User: What chemical problem does this site on the DUF1659 domain-containing protein pose for a nanobody?

Expert: It mixes greasy side chains with polar and charged ones across strands, a loop and a helix. A binder has to cover the greasy parts without stranding polar groups away from water. All structures and binding outcomes here are computed estimates, not measurements.

User: Here is the target: MANSTITASVFVMNLDGGLDEKGEQILLAKSFRNIKPAASYDGLLAVAQQLAPLQKHALLSIERNDTAEITG

And the starting nanobody: QVQLQESGGGLVQAGGSLRLSCAASGYTPSIKNLGWYRQAPGKEREFVAAILTGGLTQYADSVKGRFTISRDNAKNTVYLQMNSLKPEDTAVYYCAAFVSGREPRMYWGQGTQVTVSS

In silico complex, binder last:
């Protein structure tokens, strides 16, 4: 029987960086490593809302990337 | 490919209201963010409002309390209710969609003109 254990969780905010000199969209990613697997999604959302909203960078999406070890 | 079609722009007197609509079609399940930007003559395009897939809304400081963004998931349509309009709100308003994934991308509509007369 195989099992999985989350060994790392990374919170990622994708932000609108505006336009470059050629008029192309700049997309920014900000990662927060070492979040606990049990961290609440409501809590992560609140942090994103405080960090991004008015630094001239609109929040485009948030995501959580979990790395799991599969053992058997 | 995502396609965006704006509607609802026009001429309105200061203090008035308009409601913009943007219908998204194509590969819409990947859309993580639908929103509005605007560009006034001689100025850079600026963020106005957006709604993420989970319902989180964002507004530029200049429109907070006056504009409301909402989404009809069944129709893949986002709305911008613009109240208490000011001449400085005059701009072309662009619908924008953010698609996440291995190659994140913004898609843009053709724009709809909003003109607020004093």
């Amino acid at each position: 029987m195989a099992n999985s254990t989350i060994t790392a969780s990374v919170f990622v905010m994708n932000l609108d960086g505006g336009l470059d000199e050629k008029g192309e969209q700049i997309l920014l990613a900000k990662s927060f490593r070492n979040i606990k697997p049990a961290a609440s999604y409501d809590g992560l959302l609140a942090v994103a809302q405080q960090l991004a909203p008015l630094q001239k960078h609109a929040l485009l999406s948030i995501e959580r990337n979990d790395t799991a070890e599969i053992t058997g | 490919q995502v396609q965006l079609q704006e509607s609802g722009g026009g001429l309105v007197q200061a203090g008035g209201s308009l409601r913009l609509s943007c219908a998204a079609s194509g590969y819409t399940p990947s859309i993580k963010n639908l929103g509005w930007y605007r560009q006034a003559p001689g100025k850079e395009r600026e963020f106005v409002a957006a709604i993420l897939t989970g319902g989180l809304t964002q507004y530029a400081d200049s429109v907070k309390g006056r504009f409301t963004i909402s989404r009809d998931n069944a129709k893949n349509t986002v709305y911008l209710q613009m109240n208490s309009l000011k001449p400085e709100d005059t701009a072309v308003y662009y619908c924008a969609a953010f698609v996440s994934g291995r190659e994140p991308r913004m898609y843009w509509g053709q724009g709809t003109q909003v003109t607020v007369s004093s």

Expert: Numbering is sequential along each chain, rather than by an antibody scheme. Swaps are always in the binder, and each variant is built on and compared with the best design so far, the incumbent.

User: Binder L56 touches target L45 and Q49, and M106 touches target Q25 and L60. Tell me whether L to I at position 56 with M to F at 106 affects binding.

Expert: It doesn't appear to in the predictions, so the starting design stays. Both replacements keep the same partners, probably trading like for like.

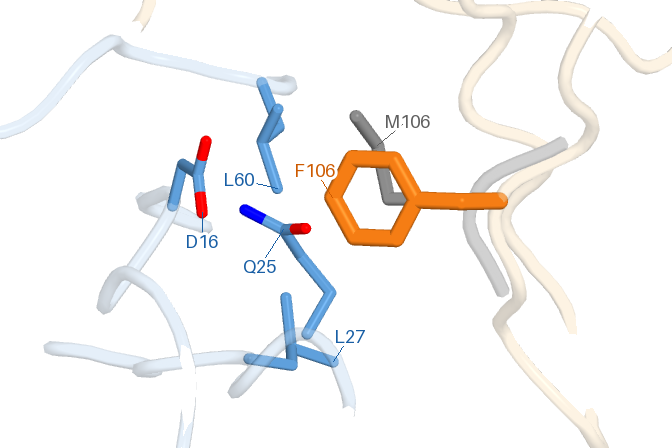
M to F at 106 beside target Q25, L27 and L60, with the old side chain gray, the new orange and the target blue. Throughout, dashed lines are the polar contacts of just the one model drawn; some don't hold up in repeat predictions, and the text doesn't count them.

User: Binder L52 lies against target L59, L60 and S61, while P104 and R105 graze target L27. Are L to M at 52, P to L at 104 and R to T at 105 likely to be harmful?

Expert: No, likely neutral, and the incumbent stands. M52 covers the same residues and L104 leans on target L27, but binder M106 leaves target L60, so the changes may cancel.

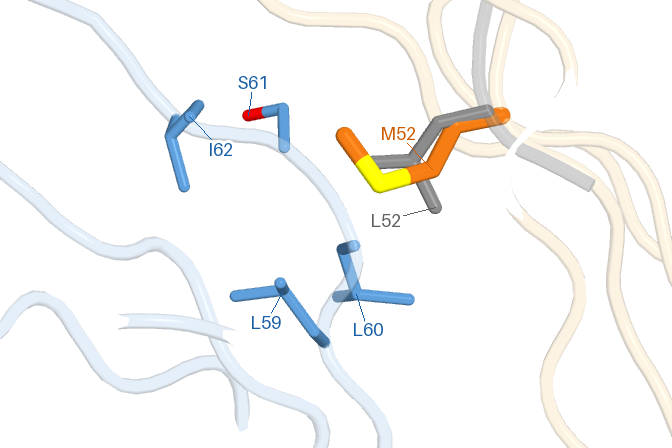
L to M at 52 beside target L59, L60 and S61.

User: Binder Q58 hydrogen-bonds to the target's L59 backbone. Does Q to I at 58, with L to T at 52, impair binding?

Expert: Yes, predicted binding is impaired, and no reliable pose emerges. Threonine may be too short and polar to replace leucine against target L59 and L60, though either swap could be responsible.

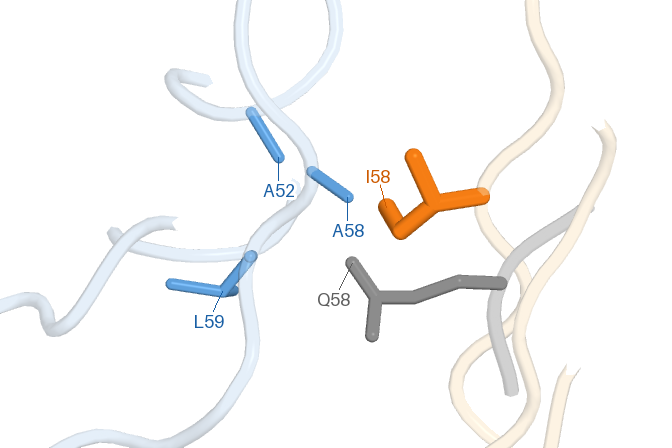
Q to I at 58 near target A58 and L59.

User: Binder N33 bonds to the backbone of target L59 and L60, and M106 meets target Q25 and L60. Claim: the variant with N to S at 33 and M to W at 106 binds about as well as the incumbent. True or false?

Expert: False; it is predicted to bind better and becomes the incumbent. S33 keeps the L60 bond, while W106 spreads over target Q25, I26, L27 and L60. The broad ring plausibly buries more surface, but shares credit with the serine.

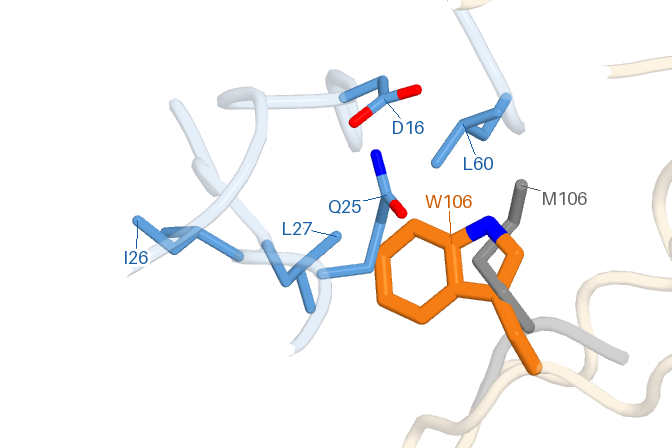
M to W at 106 beside target Q25, I26, L27 and L60.

User: Binder S100 now hydrogen-bonds to target E63, P104 touches target L27, and S33 holds target L60. How would you characterise the impact of S to N at 33, S to V at 100 and P to R at 104?

Expert: The modelled bound state is about as stable, so the incumbent stays. The pose changes: N33 bonds to target D16 and Q25, V100 meets L60, and R104 forms a salt bridge with E63. The new contacts apparently just replace the old.

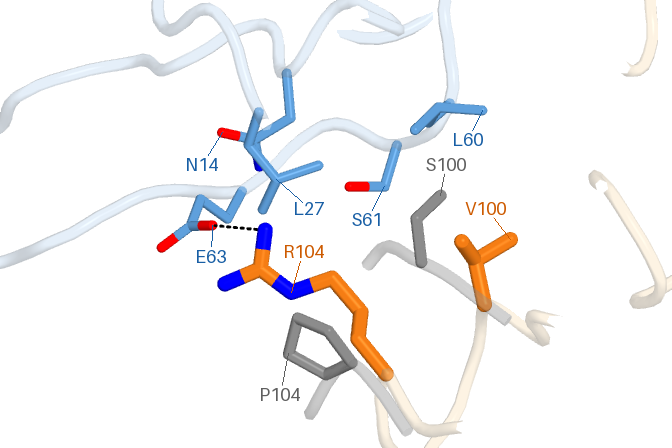
P to R at 104 and S to V at 100 near target L27, L60 and E63, with the old binder laid onto the new pose.

User: Binder K32 touches target S61, and F98 covers target N14, L27, L60 and S61. True or false: K to R at 32 with F to T at 98 weakens binding.

Expert: True, predicted binding is far weaker, with no dependable pose. Losing a central aromatic ring is the likelier cause, since arginine resembles lysine.

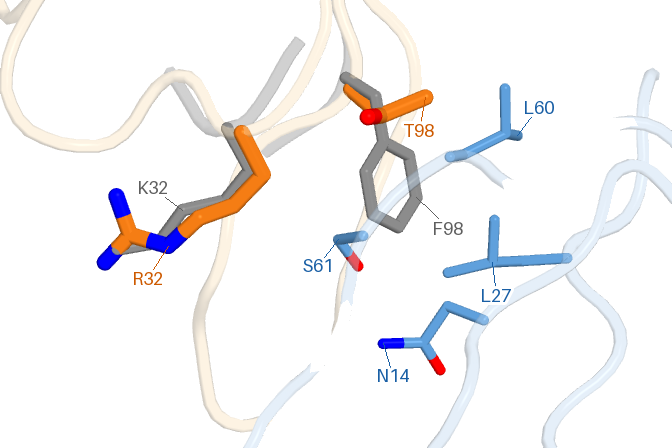
F to T at 98 and K to R at 32 near target N14, L27, L60 and S61.

User: Binder L56 now touches target Q49, Q58 bonds to target L59, and P104 rests on target L27. Tell me whether L to I at 56, Q to V at 58 and P to K at 104 affect binding.

Expert: They seem to: predicted binding improves, giving a new incumbent. I56 reaches target L45, A48, Q49 and L59; V58 gives up the hydrogen bond and sits on target A58; K104 pairs with target E63, which binder S100 releases. Isoleucine and a salt bridge each appeared earlier without a gain, so the combination may matter.

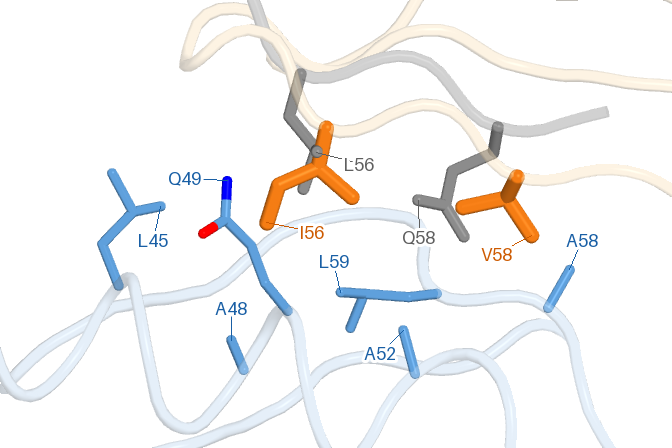
L to I at 56 and Q to V at 58 near target L45, Q49, A58 and L59.

User: Binder S33 bonds to target L60, and K104 touches target N14 and L27 besides pairing with E63. Are S to A at 33 and K to P at 104 likely to be harmful?

Expert: Yes, likely harmful, so both are dropped. The modelled hydrogen bond and salt bridge vanish, as expected without a hydroxyl or a charge, and neighbouring packing loosens. Either loss could matter.

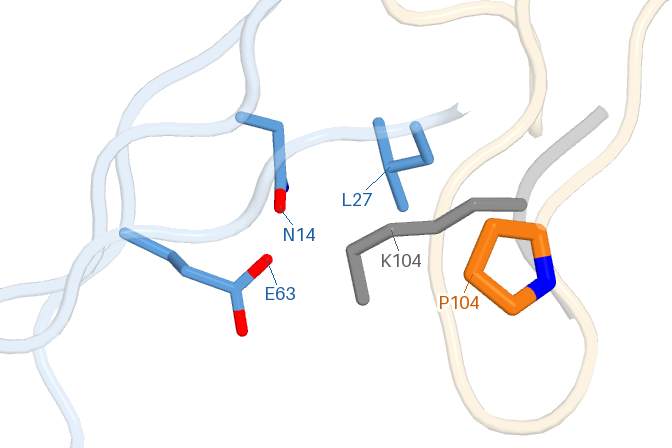
K to P at 104 near target N14, L27 and E63.

User: Binder S33 and F98 both meet target L60, and I56 lies against the helix. Do S to H at 33, I to W at 56 and F to L at 98 impair binding?

Expert: Yes, severely in the prediction, which finds no convincing pose. Two larger side chains may crowd the interface while leucine underfills the ring's space.

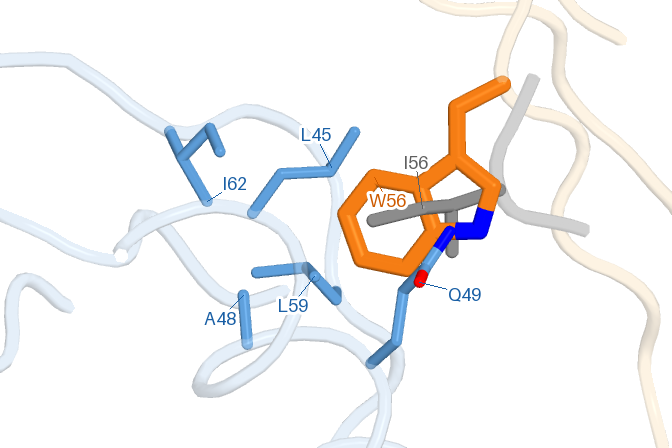
I to W at 56 near target L45, A48, Q49 and L59.

User: Binder K32 touches target S61, and G54 has no steady partner. Claim: K to R at 32 with G to V at 54 leaves binding about equal. True or false?

Expert: False; this variant is predicted to bind far better and takes over. R32 still touches target S61, V54 reaches target L45, and binder W106 adds target D16. Covering the helix's leucine with valine is an attractive explanation, though arginine may contribute.

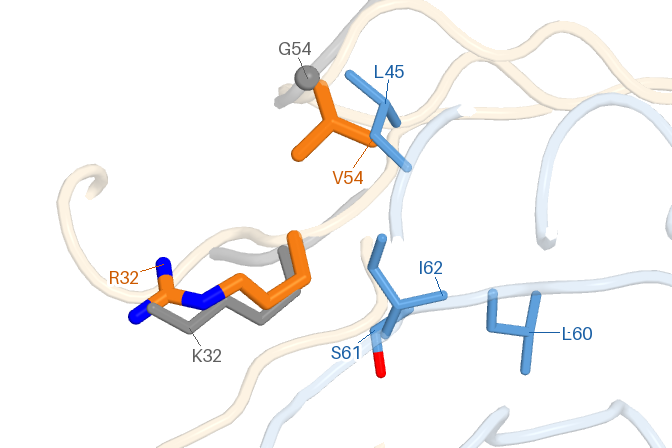
K to R at 32 and G to V at 54 near target L45 and S61.

User: Binder R32 meets target S61, S33 bonds to target L60, and V58 touches target A58 and L59. What do R to V at 32, S to N at 33 and V to I at 58 do to the bound state?

Expert: It is predicted to be greatly destabilised. V32 loses the target, perhaps being too short, and binder W106 leaves target D16. N33 keeps the backbone bond and I58 its partners, so contacts explain the drop only partly.

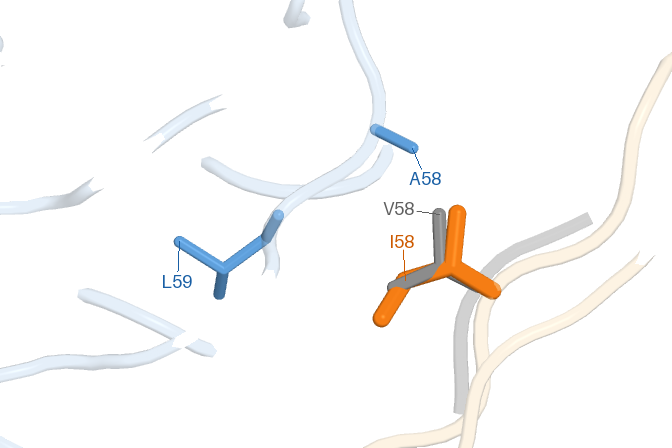
V to I at 58 beside target A58 and L59.

User: Binder S33, L52 and F98 all touch target L60. True or false: S to E at 33, L to A at 52 and F to G at 98 weaken binding.

Expert: True, predicted binding is far weaker, and no pose is trustworthy. The swaps probably strip away nonpolar cover while putting a charge beside a leucine.

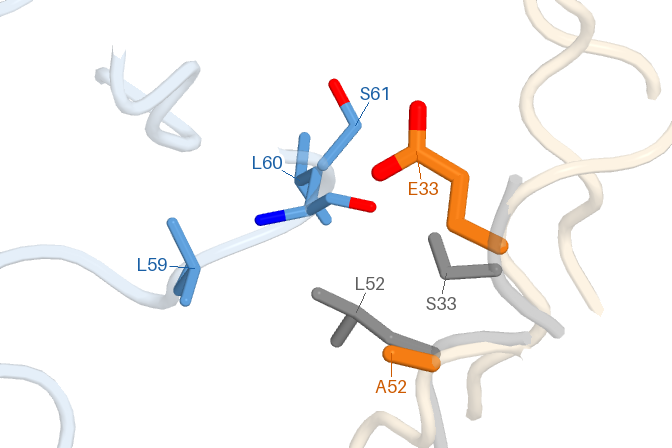
L to A at 52 and S to E at 33 near target L59, L60 and S61, with the variant laid onto the earlier pose.

User: Binder L52 spans target L59 to S61, and V54 touches target L45. Tell me whether L to V at 52 and V to N at 54 affect binding.

Expert: They seem to: predicted binding weakens. V52 no longer reaches target S61, and binder S33 loses its backbone bond. N54 still touches target L45, but an amide is presumably a poorer partner for leucine.

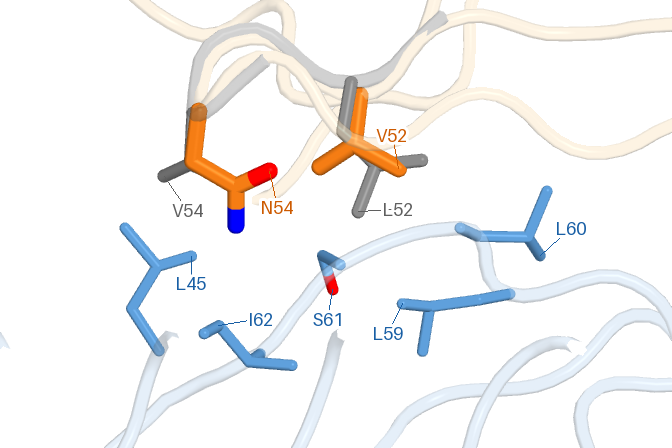
L to V at 52 and V to N at 54 near target L45, L59, L60 and S61.

User: Binder P29 has no steady contact, and V58 rests on target A58 and L59. Are P to S at 29 and V to Q at 58 likely to be harmful?

Expert: Yes, likely harmful. S29 stays clear of the target. Q58 regains the target's L59 backbone, but binder S33 loses its bond to L60, and L52 and I56 lose some packing. Glutamine may shift its neighbours, or losing proline may loosen CDR1.

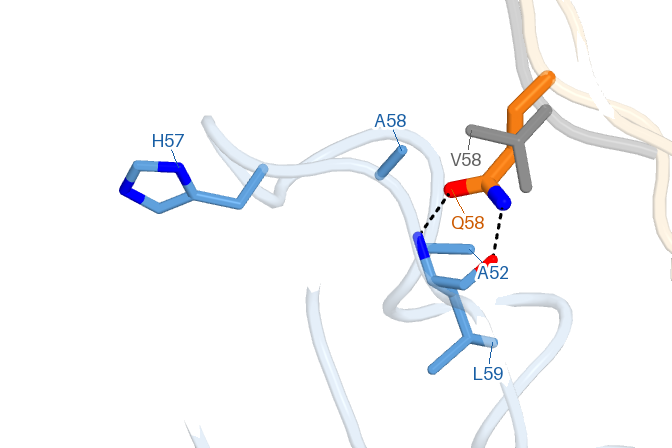
V to Q at 58 beside target A58 and L59.

User: Binder S33 holds target L60, I56 meets the helix, and W106 covers target D16, Q25 to L27 and L60. Do S to I at 33, I to S at 56 and W to S at 106 impair binding?

Expert: Yes, predicted binding is badly impaired, with no credible pose. Two nonpolar contacts and a hydroxyl go at once, and any of these losses could contribute.

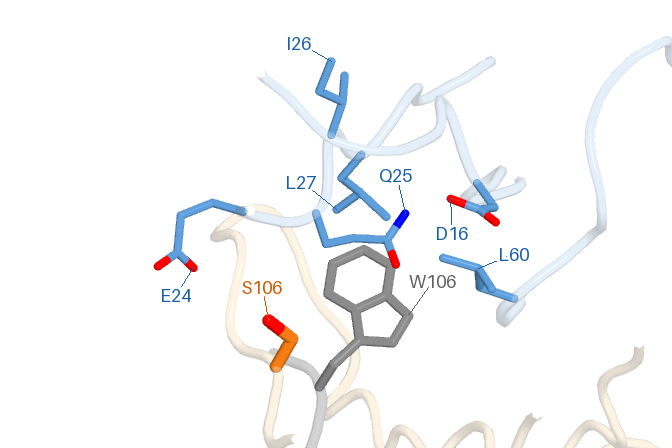
W to S at 106 near target D16, Q25, I26, L27 and L60.

User: Binder T57, S100 and E103 lack steady contacts. Claim: T to I at 57, S to I at 100 and E to G at 103 leave binding about equal. True or false?

Expert: True, about equal in the prediction, so the incumbent remains. I100 only brushes target N14, S61 and E63, and the other two stay clear, suggesting these positions are peripheral.

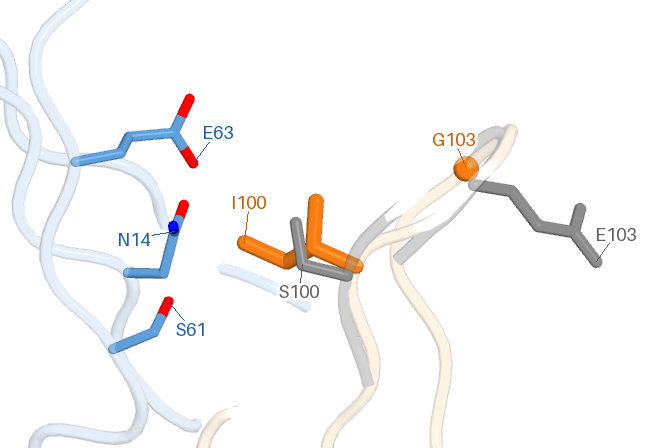
S to I at 100 and E to G at 103 near target N14, S61 and E63.

User: Binder S33 bonds to target L60, and W106 covers the strands around target L27. How do S to T at 33 and W to R at 106 affect the bound state?

Expert: It is predicted to be strongly destabilised. T33 keeps serine's contacts, but R106 retains only target Q25, hydrogen-bonding to it, and the binder's framework loses packing on target D16 and L19. Arginine probably cannot replace the ring's broad nonpolar face.

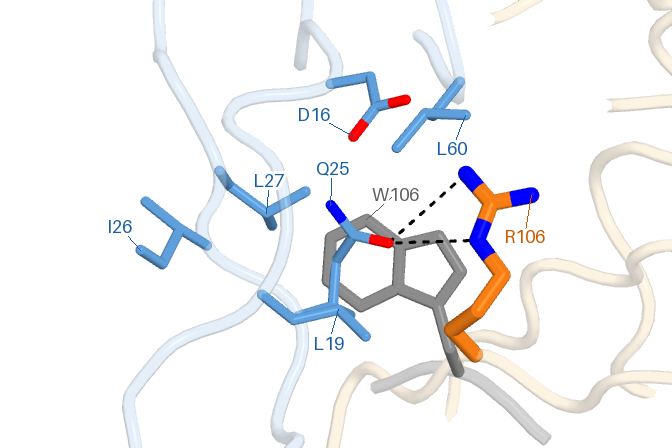
W to R at 106 near target D16, L19, Q25, L27 and L60.

User: Binder V54 touches target L45, and V58 touches target A58 and L59. True or false: V to D at 54 with V to Q at 58 weakens binding.

Expert: True, predicted binding becomes far weaker. Q58 bonds to target L59, and binder S33 again loses its bond. D54 sits against target L45, where burying a charge may explain why this drop exceeds the earlier one with glutamine.

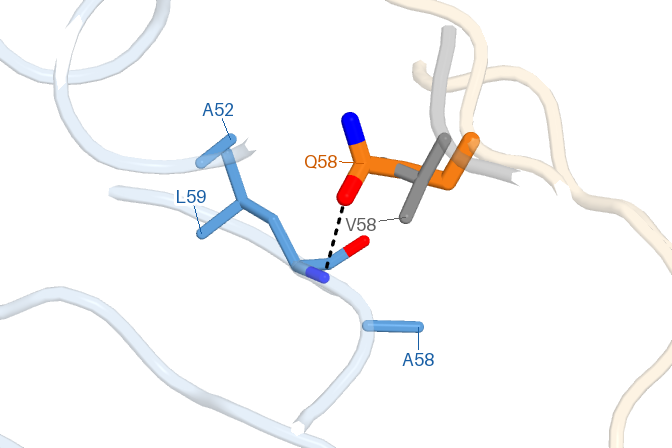
V to Q at 58 near target A52, A58 and L59.

User: Which design is best overall?

Expert: The one that adds R32 and V54 to the earlier S33, W106, I56, V58 and K104. It is predicted to bind far better than the start, with a confidently modelled interface.

Its sequence is: QVQLQESGGGLVQAGGSLRLSCAASGYTPSIRSLGWYRQAPGKEREFVAAILTVGITVYADSVKGRFTISRDNAKNTVYLQMNSLKPEDTAVYYCAAFVSGREKRWYWGQGTQVTVSS

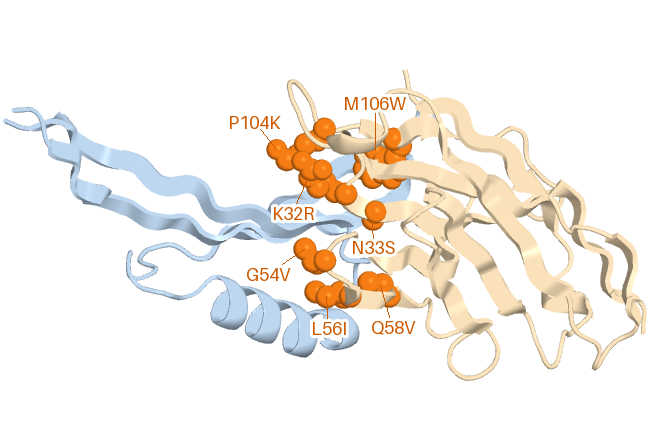
The final complex, with the target pale blue, the binder pale orange and side chains that differ from the start as orange spheres.

User: So what does this target want from a binder?

Expert: No swap appears alone, so individual roles are inferred. The predictions favor aromatic cover of target L27 and L60 by binder F98 and W106, and leucine or methionine at 52 along target L59 to S61. They favor compact hydrophobic side chains at 54, 56 and 58, against the target's L45 helix and its A58 and L59 loop.

Around that core, they favor serine at 33 for the target's L60 backbone, a long basic residue at 32 by target S61, and lysine at 104 facing target E63. Framework Y37, E44, R45, F47 and W108 also make contact but are never varied.

They disfavor shrinking 52 or 98, small or charged residues at 106, polar or acidic ones at 54, and bulky ones at 33. Once the hydrophobic patch is in place, they also disfavor glutamine at 58, despite its hydrogen bond.